Engineer: The target is an Lcl C-terminal domain-containing protein from Arsukibacterium, and we start with a 91-residue minibinder.

Target sequence: MKELIGGRYLVNNDGTVTDIQTNITWQRCSVGQTWTGETCAGEATRFKWYDAIQLSKDGWRLPTVDELDTLVFCGSGHRMPSIRPNGQFVSEANGFCKGDYVRPTINQLYFPNTPENAFWSSTPGPYGSDGGWYVGFGSGVVVYGASYFNYKVRLVRAEQ

Starting design: MEELFDKKFEKAIKEELKNAFKAAKEKGLGDNEEYLKDLFQELLSVFVSEFEDASSESLKKIKKKIARILIKEFSKNFKGFNKKEYKEYLK

The predicted pose of the binder on its target:
Amino acid sequence: MKELIGGRYLVNNDGTVTDIQTNITWQRCSVGQTWTGETCAGEATRFKWYDAIQLSKDGWRLPTVDELDTLVFCGSGHRMPSIRPNGQFVSEANGFCKGDYVRPTINQLYFPNTPENAFWSSTPGPYGSDGGWYVGFGSGVVVYGASYFNYKVRLVRAEQ
Amino acid sequence: MEELFDKKFEKAIKEELKNAFKAAKEKGLGDNEEYLKDLFQELLSVFVSEFEDASSESLKKIKKKIARILIKEFSKNFKGFNKKEYKEYLK
Repeated sequence: MKELIGGRYLVNNDGTVTDIQTNITWQRCSVGQTWTGETCAGEATRFKWYDAIQLSKDGWRLPTVDELDTLVFCGSGHRMPSIRPNGQFVSEANGFCKGDYVRPTINQLYFPNTPENAFWSSTPGPYGSDGGWYVGFGSGVVVYGASYFNYKVRLVRAEQ
Repeated sequence: MEELFDKKFEKAIKEELKNAFKAAKEKGLGDNEEYLKDLFQELLSVFVSEFEDASSESLKKIKKKIARILIKEFSKNFKGFNKKEYKEYLK
């Protein structure tokens, strides 16, 4: 039975949830963890950006930064705008959680045991840079990440 | 020290900082002390996570070294960055 607790996600009972606002299906666990039927066990695997963008199988892929940003949850209800260096960012709500919020800044009912670190997006960095954008789930910030670093991954699939 | 913290790592940190600082300045957030504090804390956490498999003792030393770099770079780029408020990260 699918559940709409919080009114946003349908729980599919296979370790995935479908976001009813975007019609995108998310893996509940970070890559490297294992869905137990109740939670995500084990450690999330870290990837270089160039390896992360190649994580494509059976329709699963690395999310864009805009898709990944939809997962940010500020328990306080208060979030500062996010800003990209090149001035092309169109979302004014994609910045730091403020007030009394809980880390990680993601709805842990749907995404249990999520690390409060950086997660890669498929969106390339600005200025001819060597890397991609990420979301930091410690605070919900959207930042460019250099390809030197190893960040975590949550996969997404378009529902059709 | 040199095995855990080489010039390539510091260069990569500076690359991320360059882009984050440009964004903050373009939107007039370079004078926003609360924003700079949040950015500092998040970036510190992210950079330290590169060594998450290290012992607790090693992580403490690594965090201090990374914090030292961040304090230096924030101070160079933002007049409103009060580095006295960040000395706790060096203890």

How does it sit?

Analyst: Every structure and effect on binding here is a computed prediction, not a measurement. Binder helix 1 lies along the target's aromatic Y127, Y144, Y148 and F149. Helix 2 runs from target F96 past Y134 and Y151, ending with acidic residues beside the target's positively charged R46 and K152.

Engineer: What do A23S in helix 1 and D38A in helix 2 do?

Analyst: The modelled interface improves, making this variant the parent. Binder S23 grazes target W133, where alanine had no steady contact. A38 gives up a salt bridge to target K98 but stays against F96. Removing a charge beside that ring may help, though neither mutation is isolated.

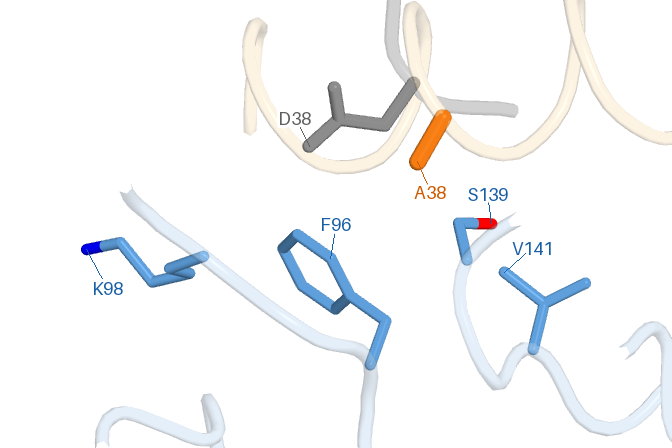
D38A near target F96 and K98, with the old side chain gray, the new one orange and target residues blue. In every panel, a dashed line is a polar contact in that particular model; the text goes by what most predictions agree on, which may be fewer bonds.

Engineer: How about E16L with A20D, both in helix 1?

Analyst: They are predicted to be tolerated, without gain, so the parent stays. Leucine keeps contact with target F149 but loses the glutamate's hydrogen bonds to Y134, Y151 and the A146 backbone. Binder D20 adds one to the target's Y144 backbone, possibly compensating.

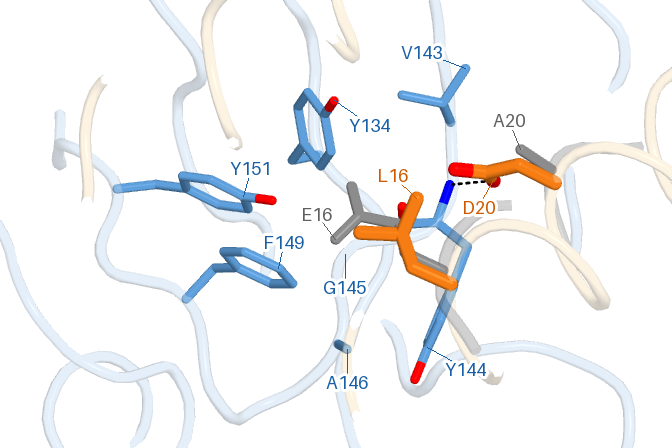
E16L and A20D beside target Y134, Y144, F149 and Y151.

Engineer: And K27P in helix 1 with E50P in helix 2?

Analyst: The modelled interface deteriorates. Binder E50 loses its salt bridge to target R46, hydrogen bonds to N150 and contact with F149, while position 27 loses its bond to the target's V142 backbone. Proline cannot replace those polar contacts and may also disturb the helices.

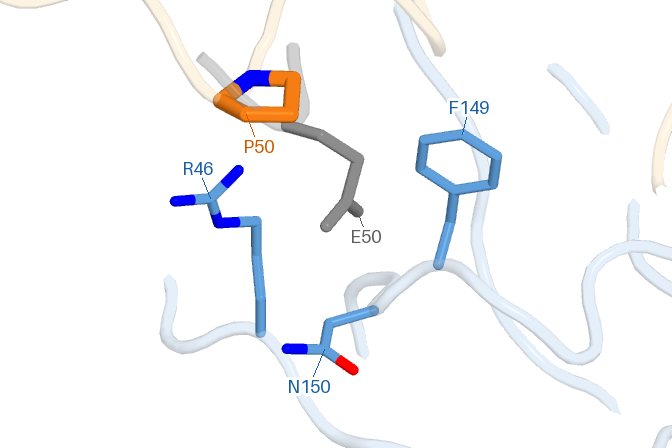
E50P with target R46, F149 and N150.

Engineer: What about E16Y and A38E?

Analyst: This pair is predicted to be severely damaging. No reliable pose emerges, so the new contacts are unknown. Tyrosine might crowd the glutamate's site by target Y134 and Y151, and E38 returns a charge beside F96, but both explanations are guesses.

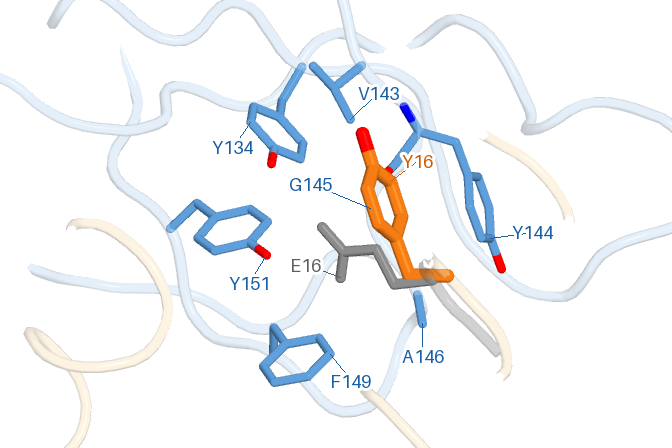
E16Y laid onto the parent's pose, near target Y134, Y144 and Y151.

Engineer: Suppose we make N19H in helix 1 and F47L in helix 2?

Analyst: The modelled interface is essentially unchanged, and we keep the parent. Histidine rests on target Y144 as asparagine did, and leucine takes over the contact with target F149. Position 47 apparently needs no ring.

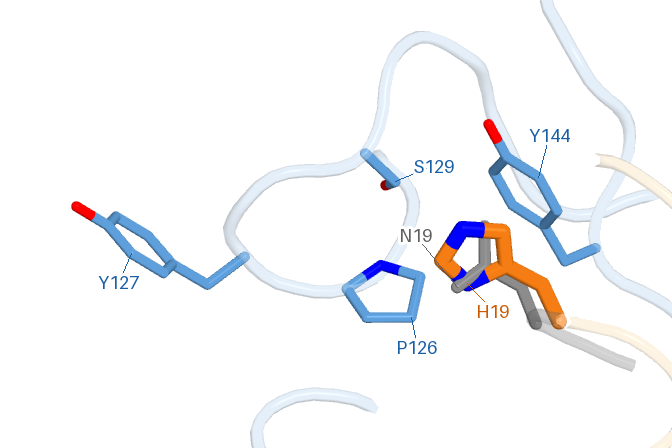
N19H near target Y127 and Y144.

Engineer: What follows from K27A, S49D and, in helix 3, R68K?

Analyst: The combination is predicted to be advantageous and becomes the parent. Binder S49 only brushed target R46; aspartate hydrogen-bonds to it through the backbone, bonds to N117 and forms a salt bridge with K152. A27 trades its bond to the target's V142 backbone for contact with N94, while position 68 has no steady contact either way. Charge pairing at 49 is a plausible, unproven cause.

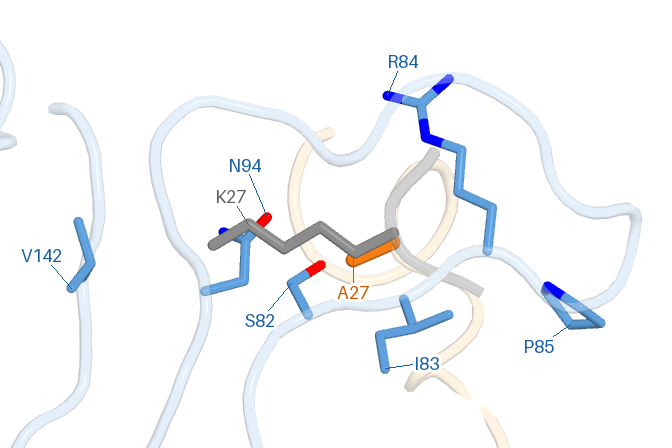
K27A near target I83, N94 and V142.

Engineer: How does N19Y fare with L43K, in helix 2?

Analyst: The modelled interface improves, and both mutations carry forward. Asparagine reached only target Y144, whereas tyrosine spans Y127, S129 and Y144. Leucine scarcely met target Y134; lysine hydrogen-bonds to it and to the Y144 backbone. A broader ring and a long hydrogen-bond donor both seem suited to this tyrosine-rich surface.

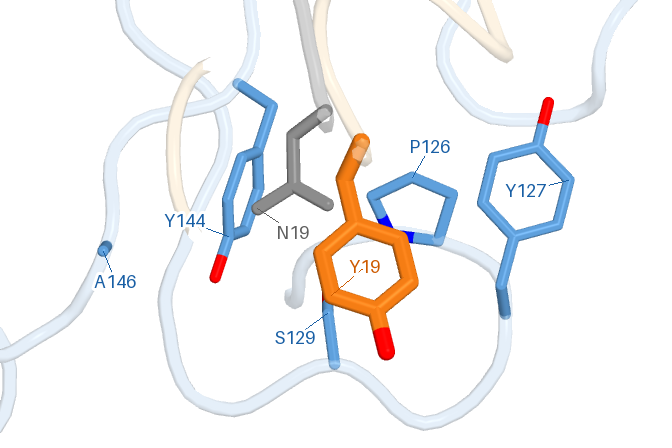
N19Y among target Y127, S129 and Y144.

Engineer: What if helix 2 takes Y35F and K43R?

Analyst: The modelled interface deteriorates sharply. Binder F35 still meets target F96. R43 keeps the hydrogen bond to target Y134 and touches V143, but loses the bond to the Y144 backbone. Arginine's broader tip may fit poorly, though these small contact changes don't explain so large a drop.

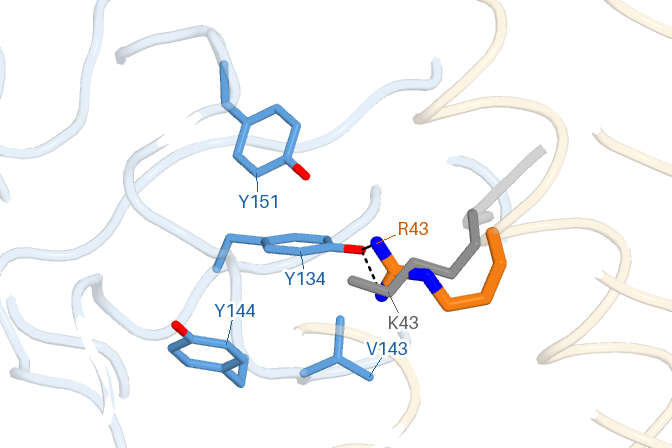
K43R beside target Y134, V143 and Y144.

Engineer: And F9L in helix 1, together with F47K and E50F?

Analyst: They are predicted to be damaging. Binder L9 keeps target Y148 and F149, and K47 stays on F149 while bonding to Y151. F50 touches target Y148 and F149 but forfeits the R46 salt bridge and N150 bonds. Proline lost those too, suggesting they matter. Several helix 1 contacts with target Y127 also disappear.

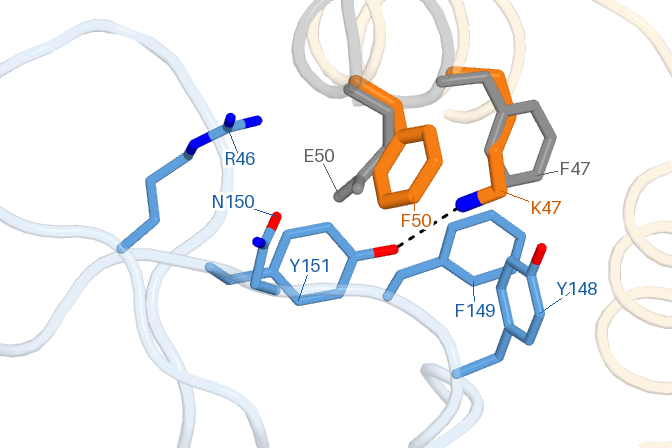
E50F and F47K near target R46, F149, N150 and Y151.

Engineer: What happens with S23D and, in helix 2, E34P?

Analyst: Both together are predicted to be tolerated, leaving the parent in place. Position 23 moves from target Y127 to W133, and P34 keeps F96 while releasing K98. Proline is often easier to accommodate near a helix's start, which may apply here.

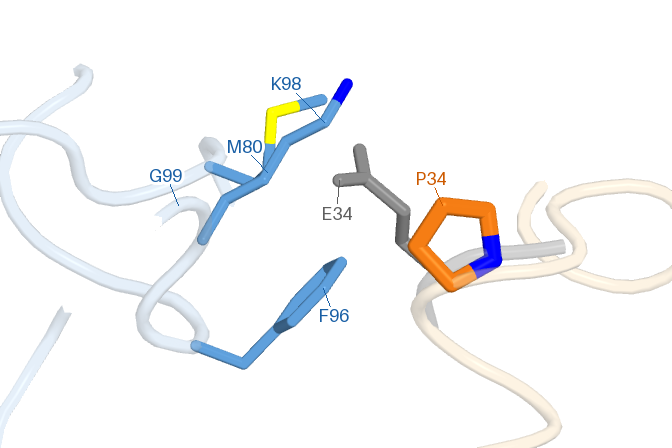
E34P beside target F96 and K98.

Engineer: How about E16K with E52K, in the loop after helix 2?

Analyst: Reversing these charges is predicted to be heavily damaging. Binder K52 replaces a salt bridge with likely repulsion from target R46. K16 loses the bonds to target Y151 and the A146 backbone, lying against Y148 and F149 instead, and binder F9 loses both rings.

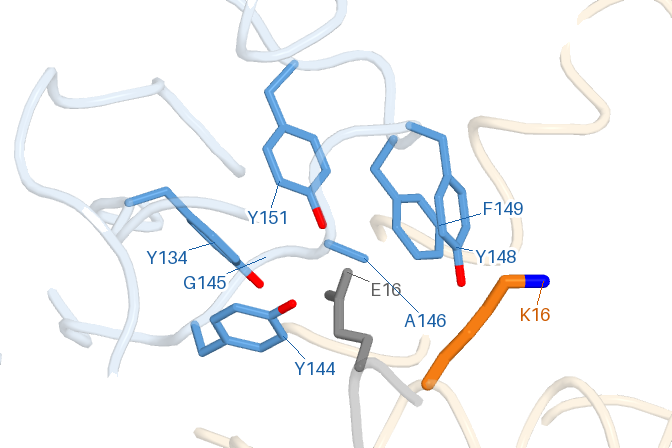
E16K near target A146, Y148, F149 and Y151.

Engineer: What do S45Q and D49H do in helix 2?

Analyst: The modelled interface deteriorates. Both positions lose hydrogen bonds to target N117, although Q45 finds the E116 backbone. H49 still contacts target R46 and N117 but lacks the K152 salt bridge, consistent with a preference for an acid here.

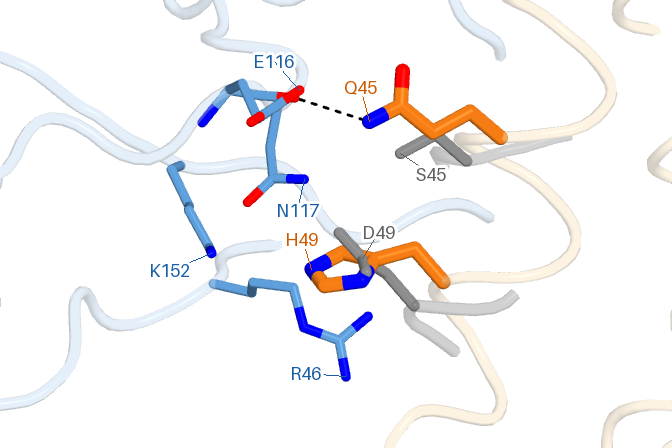
D49H and S45Q with target R46, E116, N117 and K152.

Engineer: And A12F with E16V in helix 1?

Analyst: This variant is predicted to be damaging. Alanine fitted against target Y148 and F149, whereas phenylalanine meets only Y148, and binder F9 loses both. V16 drops the glutamate's hydrogen bonds. Since leucine was tolerated at 16 alongside D20, crowding at 12 or valine's branched shape may contribute.

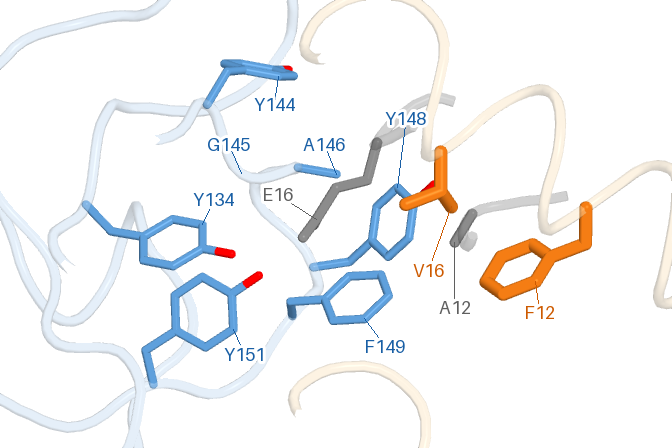
E16V and A12F near target Y148, F149 and Y151.

Engineer: What about E42A, K43R and F47H, all in helix 2?

Analyst: The modelled interface deteriorates, and the pose shifts. Binder A42 loses the glutamate's bond to target Y134 and its close fit with N117 and V141. R43 also loses Y134, keeping the Y144 backbone bond and pairing with target E92, while H47 stays on F149. Losing both links to Y134 may let the binder slide.

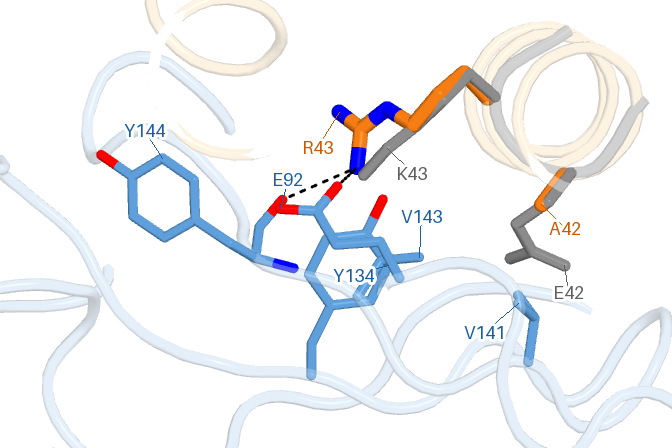
E42A and K43R near target E92, Y134 and Y144, with the parent laid onto the new pose.

Engineer: How do K8L and S23L in helix 1 fare with K43L?

Analyst: The predicted effect is damaging. Binder L8 retains target Y148, and L23 moves from Y127 to W133, as the tolerated aspartate did. L43 cannot make lysine's two hydrogen bonds, and binder E42 also loses target Y134, so position 43 is the likeliest cause.

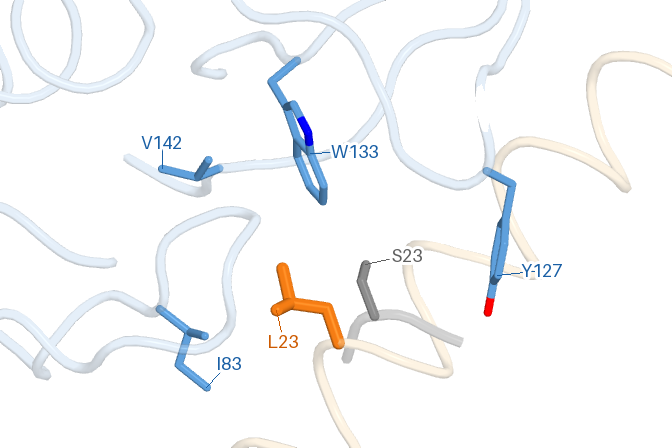
S23L near target Y127 and W133.

Engineer: Which design comes out best overall?

Analyst: The parent carrying N19Y, A23S, K27A, D38A, L43K, S49D and R68K. Its modelled interface is confident and greatly improved over the start.

Final design: MEELFDKKFEKAIKEELKYAFKSAKEAGLGDNEEYLKALFQEKLSVFVDEFEDASSESLKKIKKKIAKILIKEFSKNFKGFNKKEYKEYLK

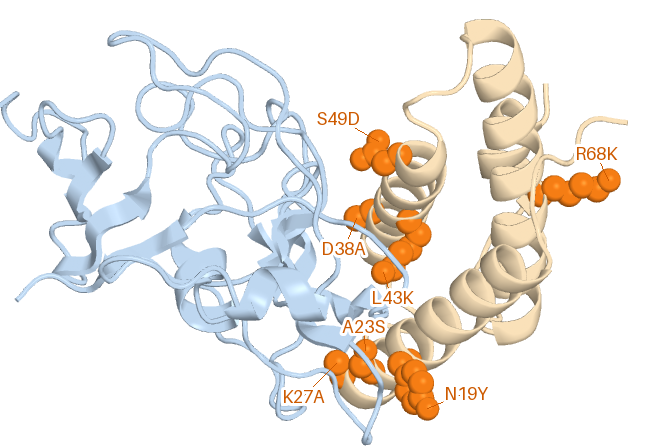
The final complex, with the target pale blue, the binder pale orange and side chains that differ from the start as orange spheres.

Engineer: So what does this target want from a binder?

Analyst: The predictions favor aromatic cover on helix 1: F9 and a small A12 against target Y148 and F149, and Y19 across Y127 and Y144. Centrally, they favor hydrogen bonds from binder E16 to target Y151 and A146, and from E42 and K43 to Y134. Nonpolar contact suits binder Y35 by target F96, V46 by Y151, and phenylalanine or leucine at 47 by F149. Acids at binder 49, 50 and 52 complement target R46 and K152.

They disfavor removing or reversing those acids, replacing K43 with arginine or leucine, enlarging 12, and tyrosine, lysine or valine at 16. Every mutation comes with companions, so each preference for a single position remains an inference.